Tuning a minibinder against a bacterial MPN domain protein

The surface this binder covers is made of a helical face, the strands beside it and neighboring loops, with aromatic and aliphatic side chains set among charged ones. It belongs to a bacterial MPN domain-containing protein, and the binder is a helical miniprotein of 79 residues.

The target sequence: MINEYKLVIPKSIKEQLFEHALSINPIESCGYLGGKDGEVTVFYPMTNVDNSPEHFSFDPKEQFATVKSARNEGLSLIGVYHSHPETPARLSDEDLKLFNDPDPVYIIVSLKNEKPDMAGFKIFKEDENTIEVHKVNLIERGD

The starting binder: MDPLARRALAIAARIYGSNRGEKNRREREFDRIADRMSKAQLREAFRVVAAFLDEAVKEQPMLLTGMWLLERVDQRIKQ

Folding the sequences together gives this model.
């Protein structure tokens, strides 16, 4: 049986992600995507406190403010985004080690090539040795 | 520290690195504890869990789970 995961991303939000990633390249950018019912409606850009081209961490005050904002708007944080300045839009071994929350879609924006691209993943871990990775069909909606 | 706030903190500290099944169990336990708290106890739980998360970000990339737990406390405070 083929499992298909989908996430609808408005064109304007996709453009915001690419702009954000480019604006701080070669530092990894990161953020949250808010929405509901598999449709993204808000981008929350976040500060990468590691200030690193190879890893990211959130500012906990920004994280909580974002969680509150999403709740106050009746939204969930349905995506977690970060950029790869020099590598493809694929989960690295480090990403797989660190991405333990099964709820969001993990979105990677790659700046490796001339034009940015992106890919989305759902990750399920039953234990350290049983990891399911599913590619998510990212559906651009015109707005 | 209030005993229920201490239990909430212990759950928040253990949930990082949990597999999906363990994460779900810990989230349910957290909710059961939070449902028993007064507003004063919820405010204390908020402070101690927030302080833990602020420190934890220095060690590892933050996942949504910890902030989700904190929001569940905040939601109950505001109800």
């Amino acid at each position: 049986m083929i499992n298909e995961y989908k996430l609808v991303i408005p064109k304007s939000i996709k453009e915001q992600l690419f702009e954000h990633a480019l604006s701080i390249n070669p530092i990894e950018s990161c953020g949250y995507l808010g929405g509901k019912d598999g449709e993204v409606t808000v981008f929350y850009p976040m500060t990468n406190v590691d200030n690193s081209p190879e890893h990211f961490s959130f500012d906990p005050k920004e994280q909580f403010a974002t969680v509150k904002s999403a709740r106050n708007e009746g939204l969930s944080l349905i995506g977690v985004y970060h950029s790869h300045p020099e590598t493809p839009a694929r989960l690295s071994d480090e990403d797989l080690k660190l991405f333990n929350d099964p709820d969001p879609v993990y979105i990677i924006v790659s700046l490796k090539n001339e034009k940015p691209d992106m890919a989305g993943f759902k990750i399920f871990k039953e234990d350290e040795n049983t990891i399911e990775v599913h590619k998510v069909n990212l559906i651009e909606r015109g707005d | 520290m209030d005993p229920l706030a201490r239990r909430a903190l212990a759950i928040a500290a253990r949930i990082y690195g949990s597999n999906r099944g363990e994460k779900n169990r810990r989230e349910r336990e957290f909710d059961r504890i939070a449902d028993r708290m007064s507003k004063a106890q919820l405010r204390e739980a908020f402070r101690v869990v927030a302080a833990f998360l602020d420190e934890a970000v220095k060690e590892q990339p933050m996942l949504l789970t910890g902030m989700w737990l904190l929001e569940r406390v905040d939601q109950r405070i505001k109800q």

All structures and outcomes here come from computation, not from experiment. Each mutant is made from, and compared with, the best design so far, called the baseline.

What does N19S do, in the loop leading into the binder's second helix? It leaves predicted binding about the same. Asparagine rests against the target's E126, which the shorter serine only grazes. Contacts appear elsewhere, including binder Y16 against target N100, and may offset the loss. The baseline keeps N19.

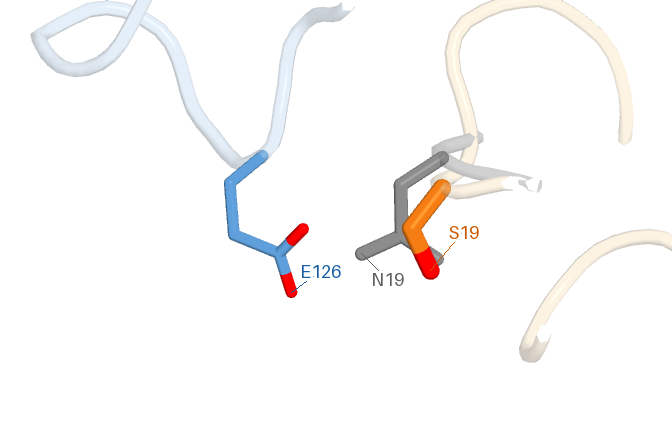
N19S beside target E126, with the old side chain in gray, the new one in orange and the target in blue. Throughout, dashed lines are the polar contacts of just the one model drawn; a bond that most other predictions lack is treated as absent in the text.

How does F46D, in the third helix, fare? This mutant is a poorer predicted binder and is set aside. The phenylalanine lies against the target's F64, whereas the aspartate version cannot be placed reliably. A small charged group is probably a poor partner for an aromatic ring.

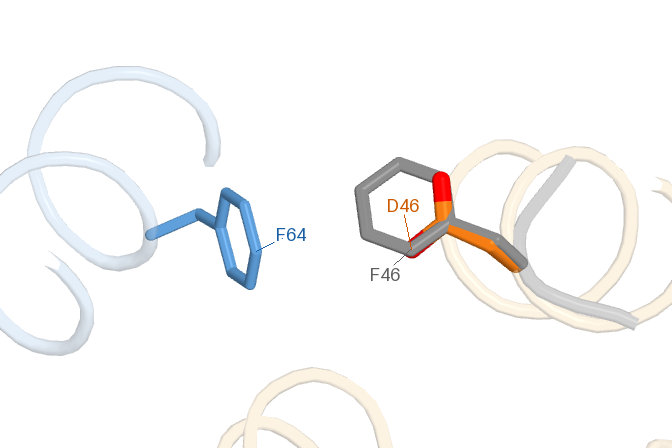
F46D and target F64, with the mutant overlaid on the baseline's pose.

What about reversing a charge in the second helix with R20D? The design is predicted to bind worse, so R20 stays. Arginine lies along the target's P102 and F124, and with aspartate no dependable arrangement emerges. Lost reach could be responsible, as could negative charge near an already acidic surface.

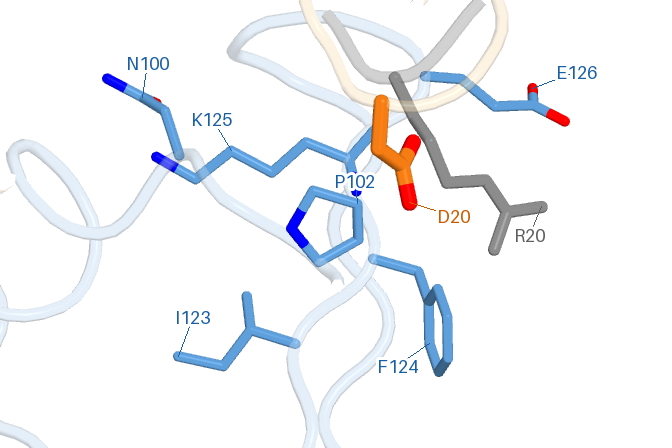
R20D with target N100, P102, F124 and E126.

Back in the third helix, what happens with F46Y? By the model, binding is less likely, and phenylalanine remains. Tyrosine retains the ring that meets the target's F64, yet the binder's placement becomes uncertain. Together with F46D, this suggests that the spot dislikes polar groups, even a hydroxyl.

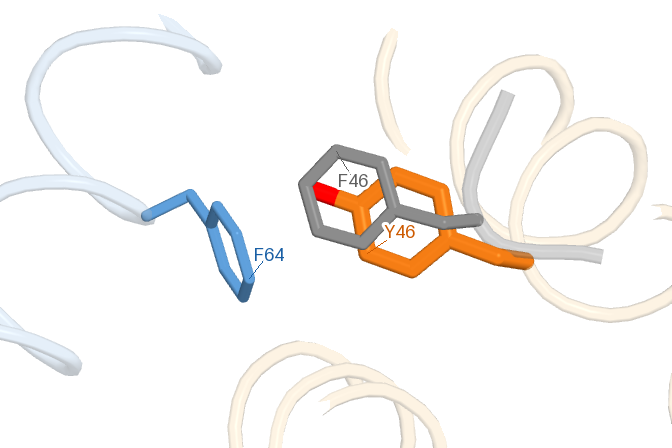
F46Y shown with target F64.

How does the loop take the hydrophobic mutation N19I? It gives a poorer predicted binder, which is dropped. Asparagine touches the target's E126, but there is no trustworthy structure to show what isoleucine does. Since serine is tolerated, this position may prefer something small and polar.

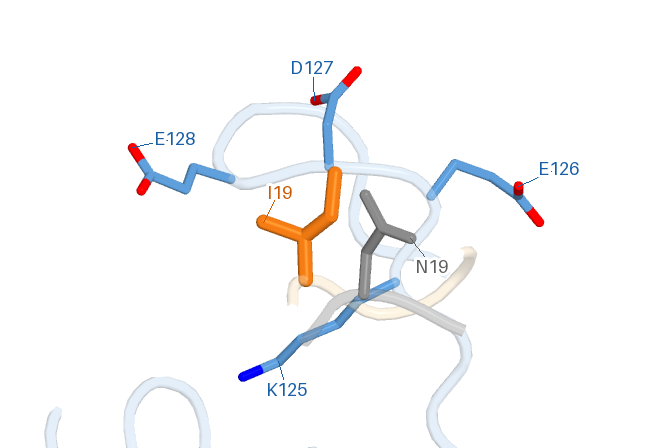
N19I overlaid on the baseline's pose, with target K125, E126, D127 and E128.

What comes of M62T, in the loop before the fourth helix? Predicted binding is essentially unchanged, and methionine stays. Methionine sits against the target's F58, while threonine meets F56, V80, F99 and Y106 instead. Binder D74 also gains a salt bridge to target K68. One set of hydrophobic contacts seems to substitute for another.

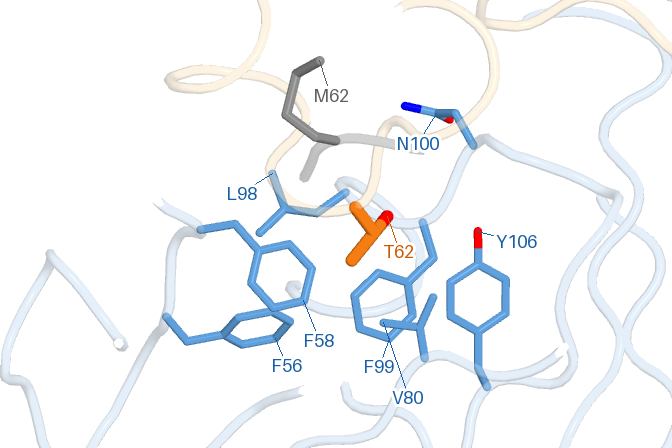
M62T among target F56, F58, V80, F99 and Y106.

Does K78Q, near the end of the fourth helix, make a difference? The prediction hardly moves, and the mutation is not kept. Neither lysine nor glutamine holds a lasting contact with the target. Binder E71 gains contact with target F64, and binder D74 pairs with target K68, without evident benefit.

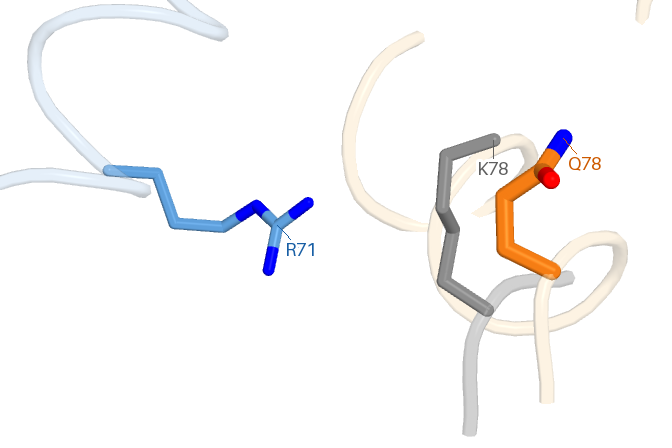
K78Q shown with target R71.

What if M67F puts a ring into the fourth helix? The mutant is about as likely to bind, by the model, so the baseline stands. Methionine fits against the target's P60, Q63 and F64, and phenylalanine keeps these while adding V67. Either large hydrophobic side chain appears to cover this patch adequately.

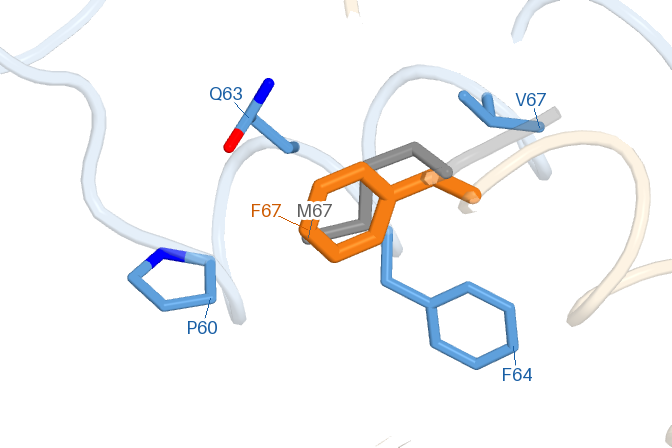
M67F with target P60, Q63, F64 and V67.

And L53M, in the third helix? It is predicted to bind worse, and leucine is retained. Leucine has no persistent contact with the target, and the mutant has no reliable placement, so contacts do not explain the result. An effect on the binder's own packing is possible.

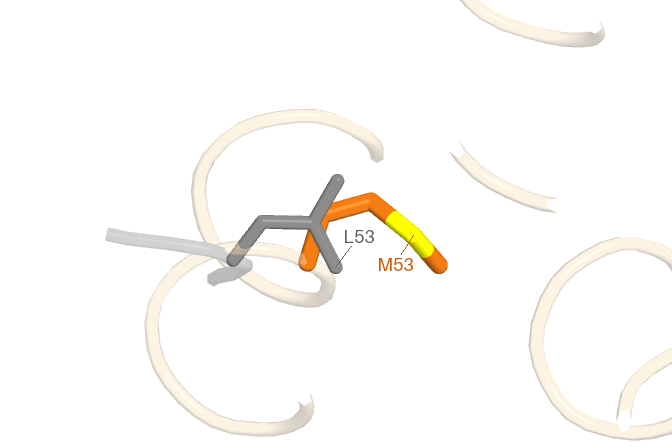
L53M, with no target residue near enough to be drawn.

What follows from E71R, a charge reversal in the fourth helix? The model finds binding less likely, and the mutation is discarded. The binder's glutamate leans on the target's V67 and R71 and forms a salt bridge with that arginine. The mutant lacks a convincing bound position, plausibly because attraction has turned into repulsion.

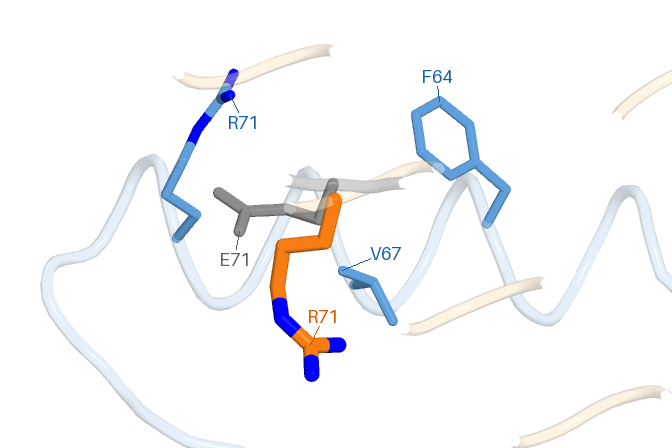
Binder E71R overlaid on the baseline's pose, with target F64, V67 and R71.

How does the second helix respond to K23W? The result is a poorer predicted binder, so lysine stays. It lies against the target's P102 and forms a salt bridge with D103. Bulky, neutral tryptophan cannot supply that charge, which may be why the modelled complex becomes uncertain.

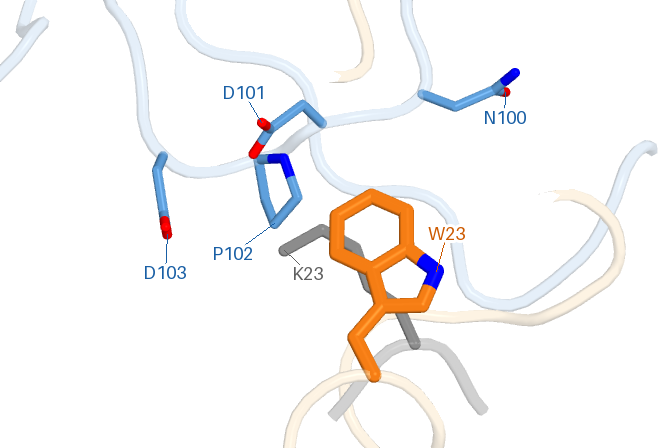
K23W beside target N100, D101, P102 and D103.

What does L70S do in the fourth helix? Predicted binding gets worse, leaving the baseline as it is. Leucine is part of the hydrophobic cover over the target's F64, and the serine mutant cannot be positioned with confidence. Serine is probably too small and polar for that role.

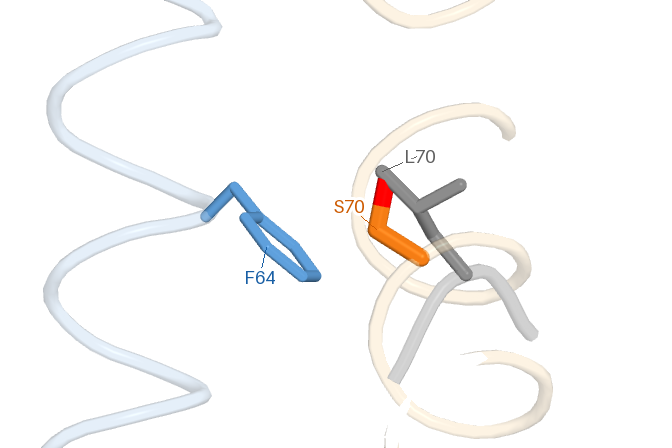
L70S and target F64, with the mutant overlaid on the baseline's pose.

What about shortening a side chain in the same helix with E71D? This is a better predicted binder and becomes the baseline. Like glutamate, aspartate touches the target's V67 and R71 and makes the salt bridge, so the contacts alone do not explain the gain. Perhaps the shorter chain gives up less freedom in holding the same pairing.

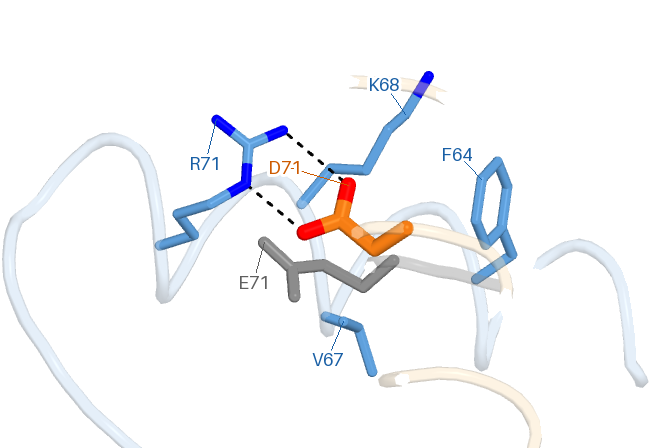
Binder E71D with target F64, V67, K68 and R71.

With E71D in place, how does D54Y in the third helix fare? It is less likely to bind, by the model, and is not adopted. In this baseline the aspartate only brushes the target's P60. With tyrosine the binding geometry is unclear, and one guess is that the ring lacks room.

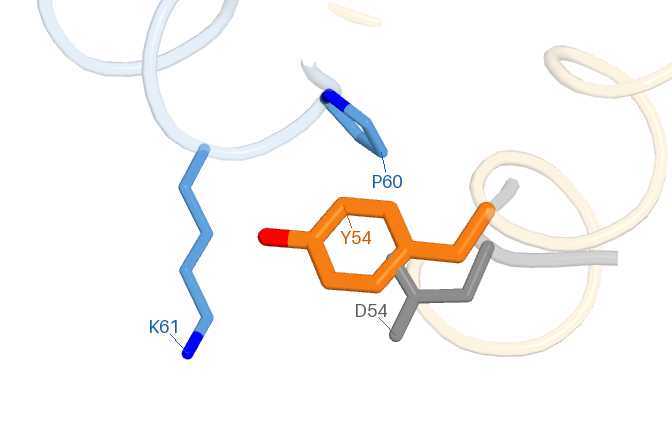
D54Y near target P60 and K61.

What happens with Y16D, in the loop before the second helix? The mutant is predicted to bind better, and Y16D joins E71D in the baseline. Tyrosine has no consistent target contact, while aspartate just reaches the target's N100. Binder K23 also gains a salt bridge to target D101, so the benefit may be indirect.

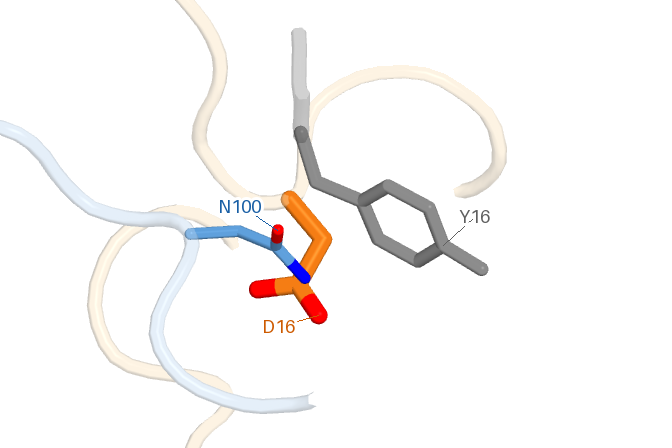
Y16D shown with target N100.

How does the second helix take R20L? Binding is predicted to be worse, and arginine remains. In this baseline it forms a salt bridge with the target's D103, despite lying near the target's positive K122. Leucine makes no stable contact, and the bridge from binder K23 to target D101 disappears too. Along with R20D, this points to a need for length and positive charge.

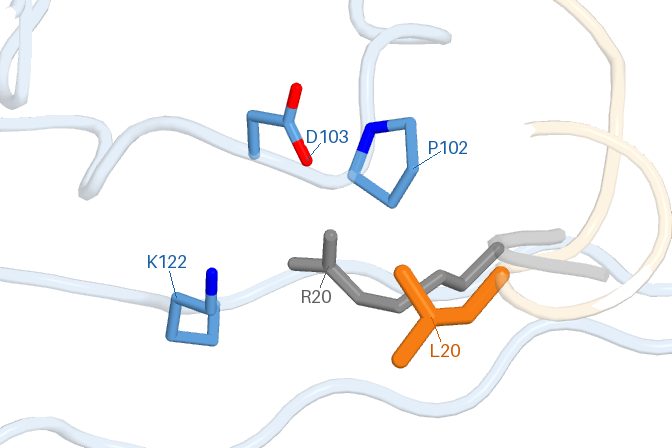
R20L with target P102, D103 and K122.

What is the effect of P61M, in the loop between the third and fourth helices? It makes a poorer predicted binder and is left behind. Proline nestles against the target's F56, S57 and L98, whereas methionine keeps only a glancing contact with L98. The rigid ring probably both fits this surface and shapes the loop.

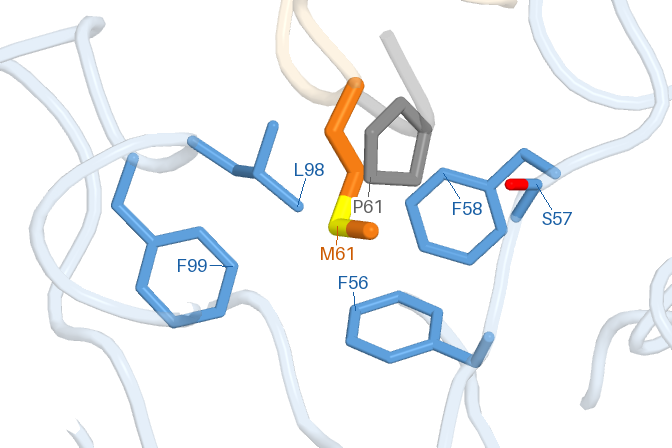
P61M among target F56, S57, F58, L98 and F99.

What about T65A, early in the fourth helix? By the model it is more likely to bind, and it enters the baseline. Threonine hydrogen-bonds to the target's D101, which alanine merely skims. Meanwhile, binder R20 trades its salt bridge with target D103 for contact with P102 and F124. That rearrangement may be worth more than the lost polar contacts.

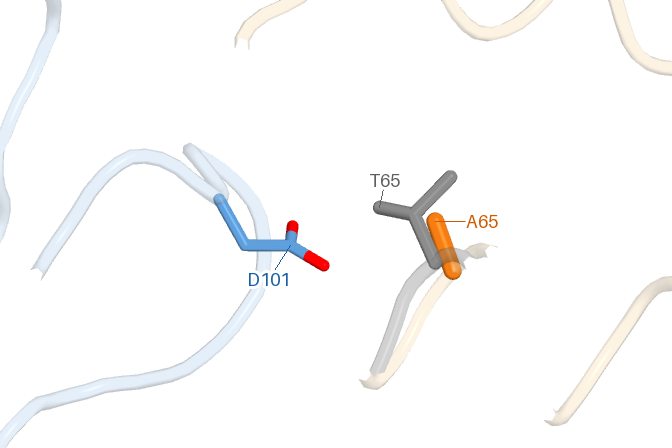
T65A beside target D101.

And what does V57S do in the third helix? It yields a better predicted binder and is carried forward. Serine sits against the target's P60 just as valine does. Elsewhere, binder L63 gains a backbone hydrogen bond to target Q63, while binder W68 loses contact with target L77. The smaller side chain may let the adjoining loop settle differently.

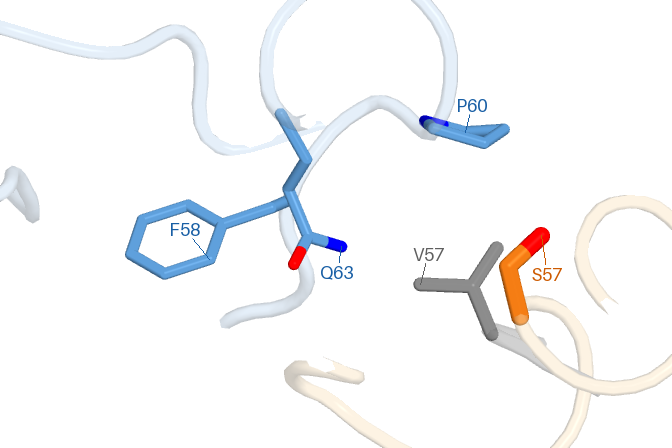
V57S with target F58, P60 and Q63.

The best design overall combines Y16D, V57S, T65A and E71D. It is predicted to bind far better than the starting binder, and its interface is modelled with confidence.

Its sequence: MDPLARRALAIAARIDGSNRGEKNRREREFDRIADRMSKAQLREAFRVVAAFLDEASKEQPMLLAGMWLLDRVDQRIKQ

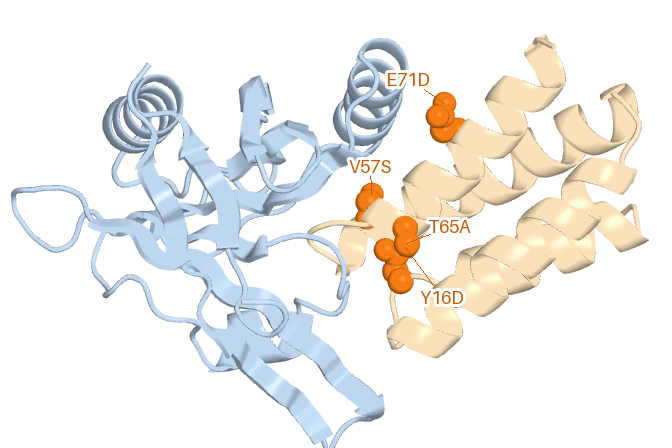
The final complex, with the target in pale blue, the binder in pale orange and the mutated side chains as orange spheres.

So what does this target want? The predictions favor hydrophobic cover around its F64, supplied by binder F46, M67 and L70. Position 67 accepts methionine or phenylalanine, but polar replacements at 46 and 70 fare worse. Nearby, the target's R71 calls for an acid at binder position 71, preferably aspartate.

At the target's acidic loop, from D101 to D103, the predictions favor long, positive side chains at binder positions 20 and 23, which can lie against target P102 as well as pair with its neighbors. The target's hydrophobic patch around F56 and F58 is served by binder P61 and by either methionine or threonine at 62. Binder L64 covers target Y32, L77 and P104, though no mutant tests it.

Elsewhere on the binder, the model prefers small residues: aspartate at 16, asparagine or serine at 19, serine at 57 and alanine at 65. The changes it disfavors include charge reversals at 20 and 71, large aromatic rings at 23 and 54, and methionine in place of L53 or P61.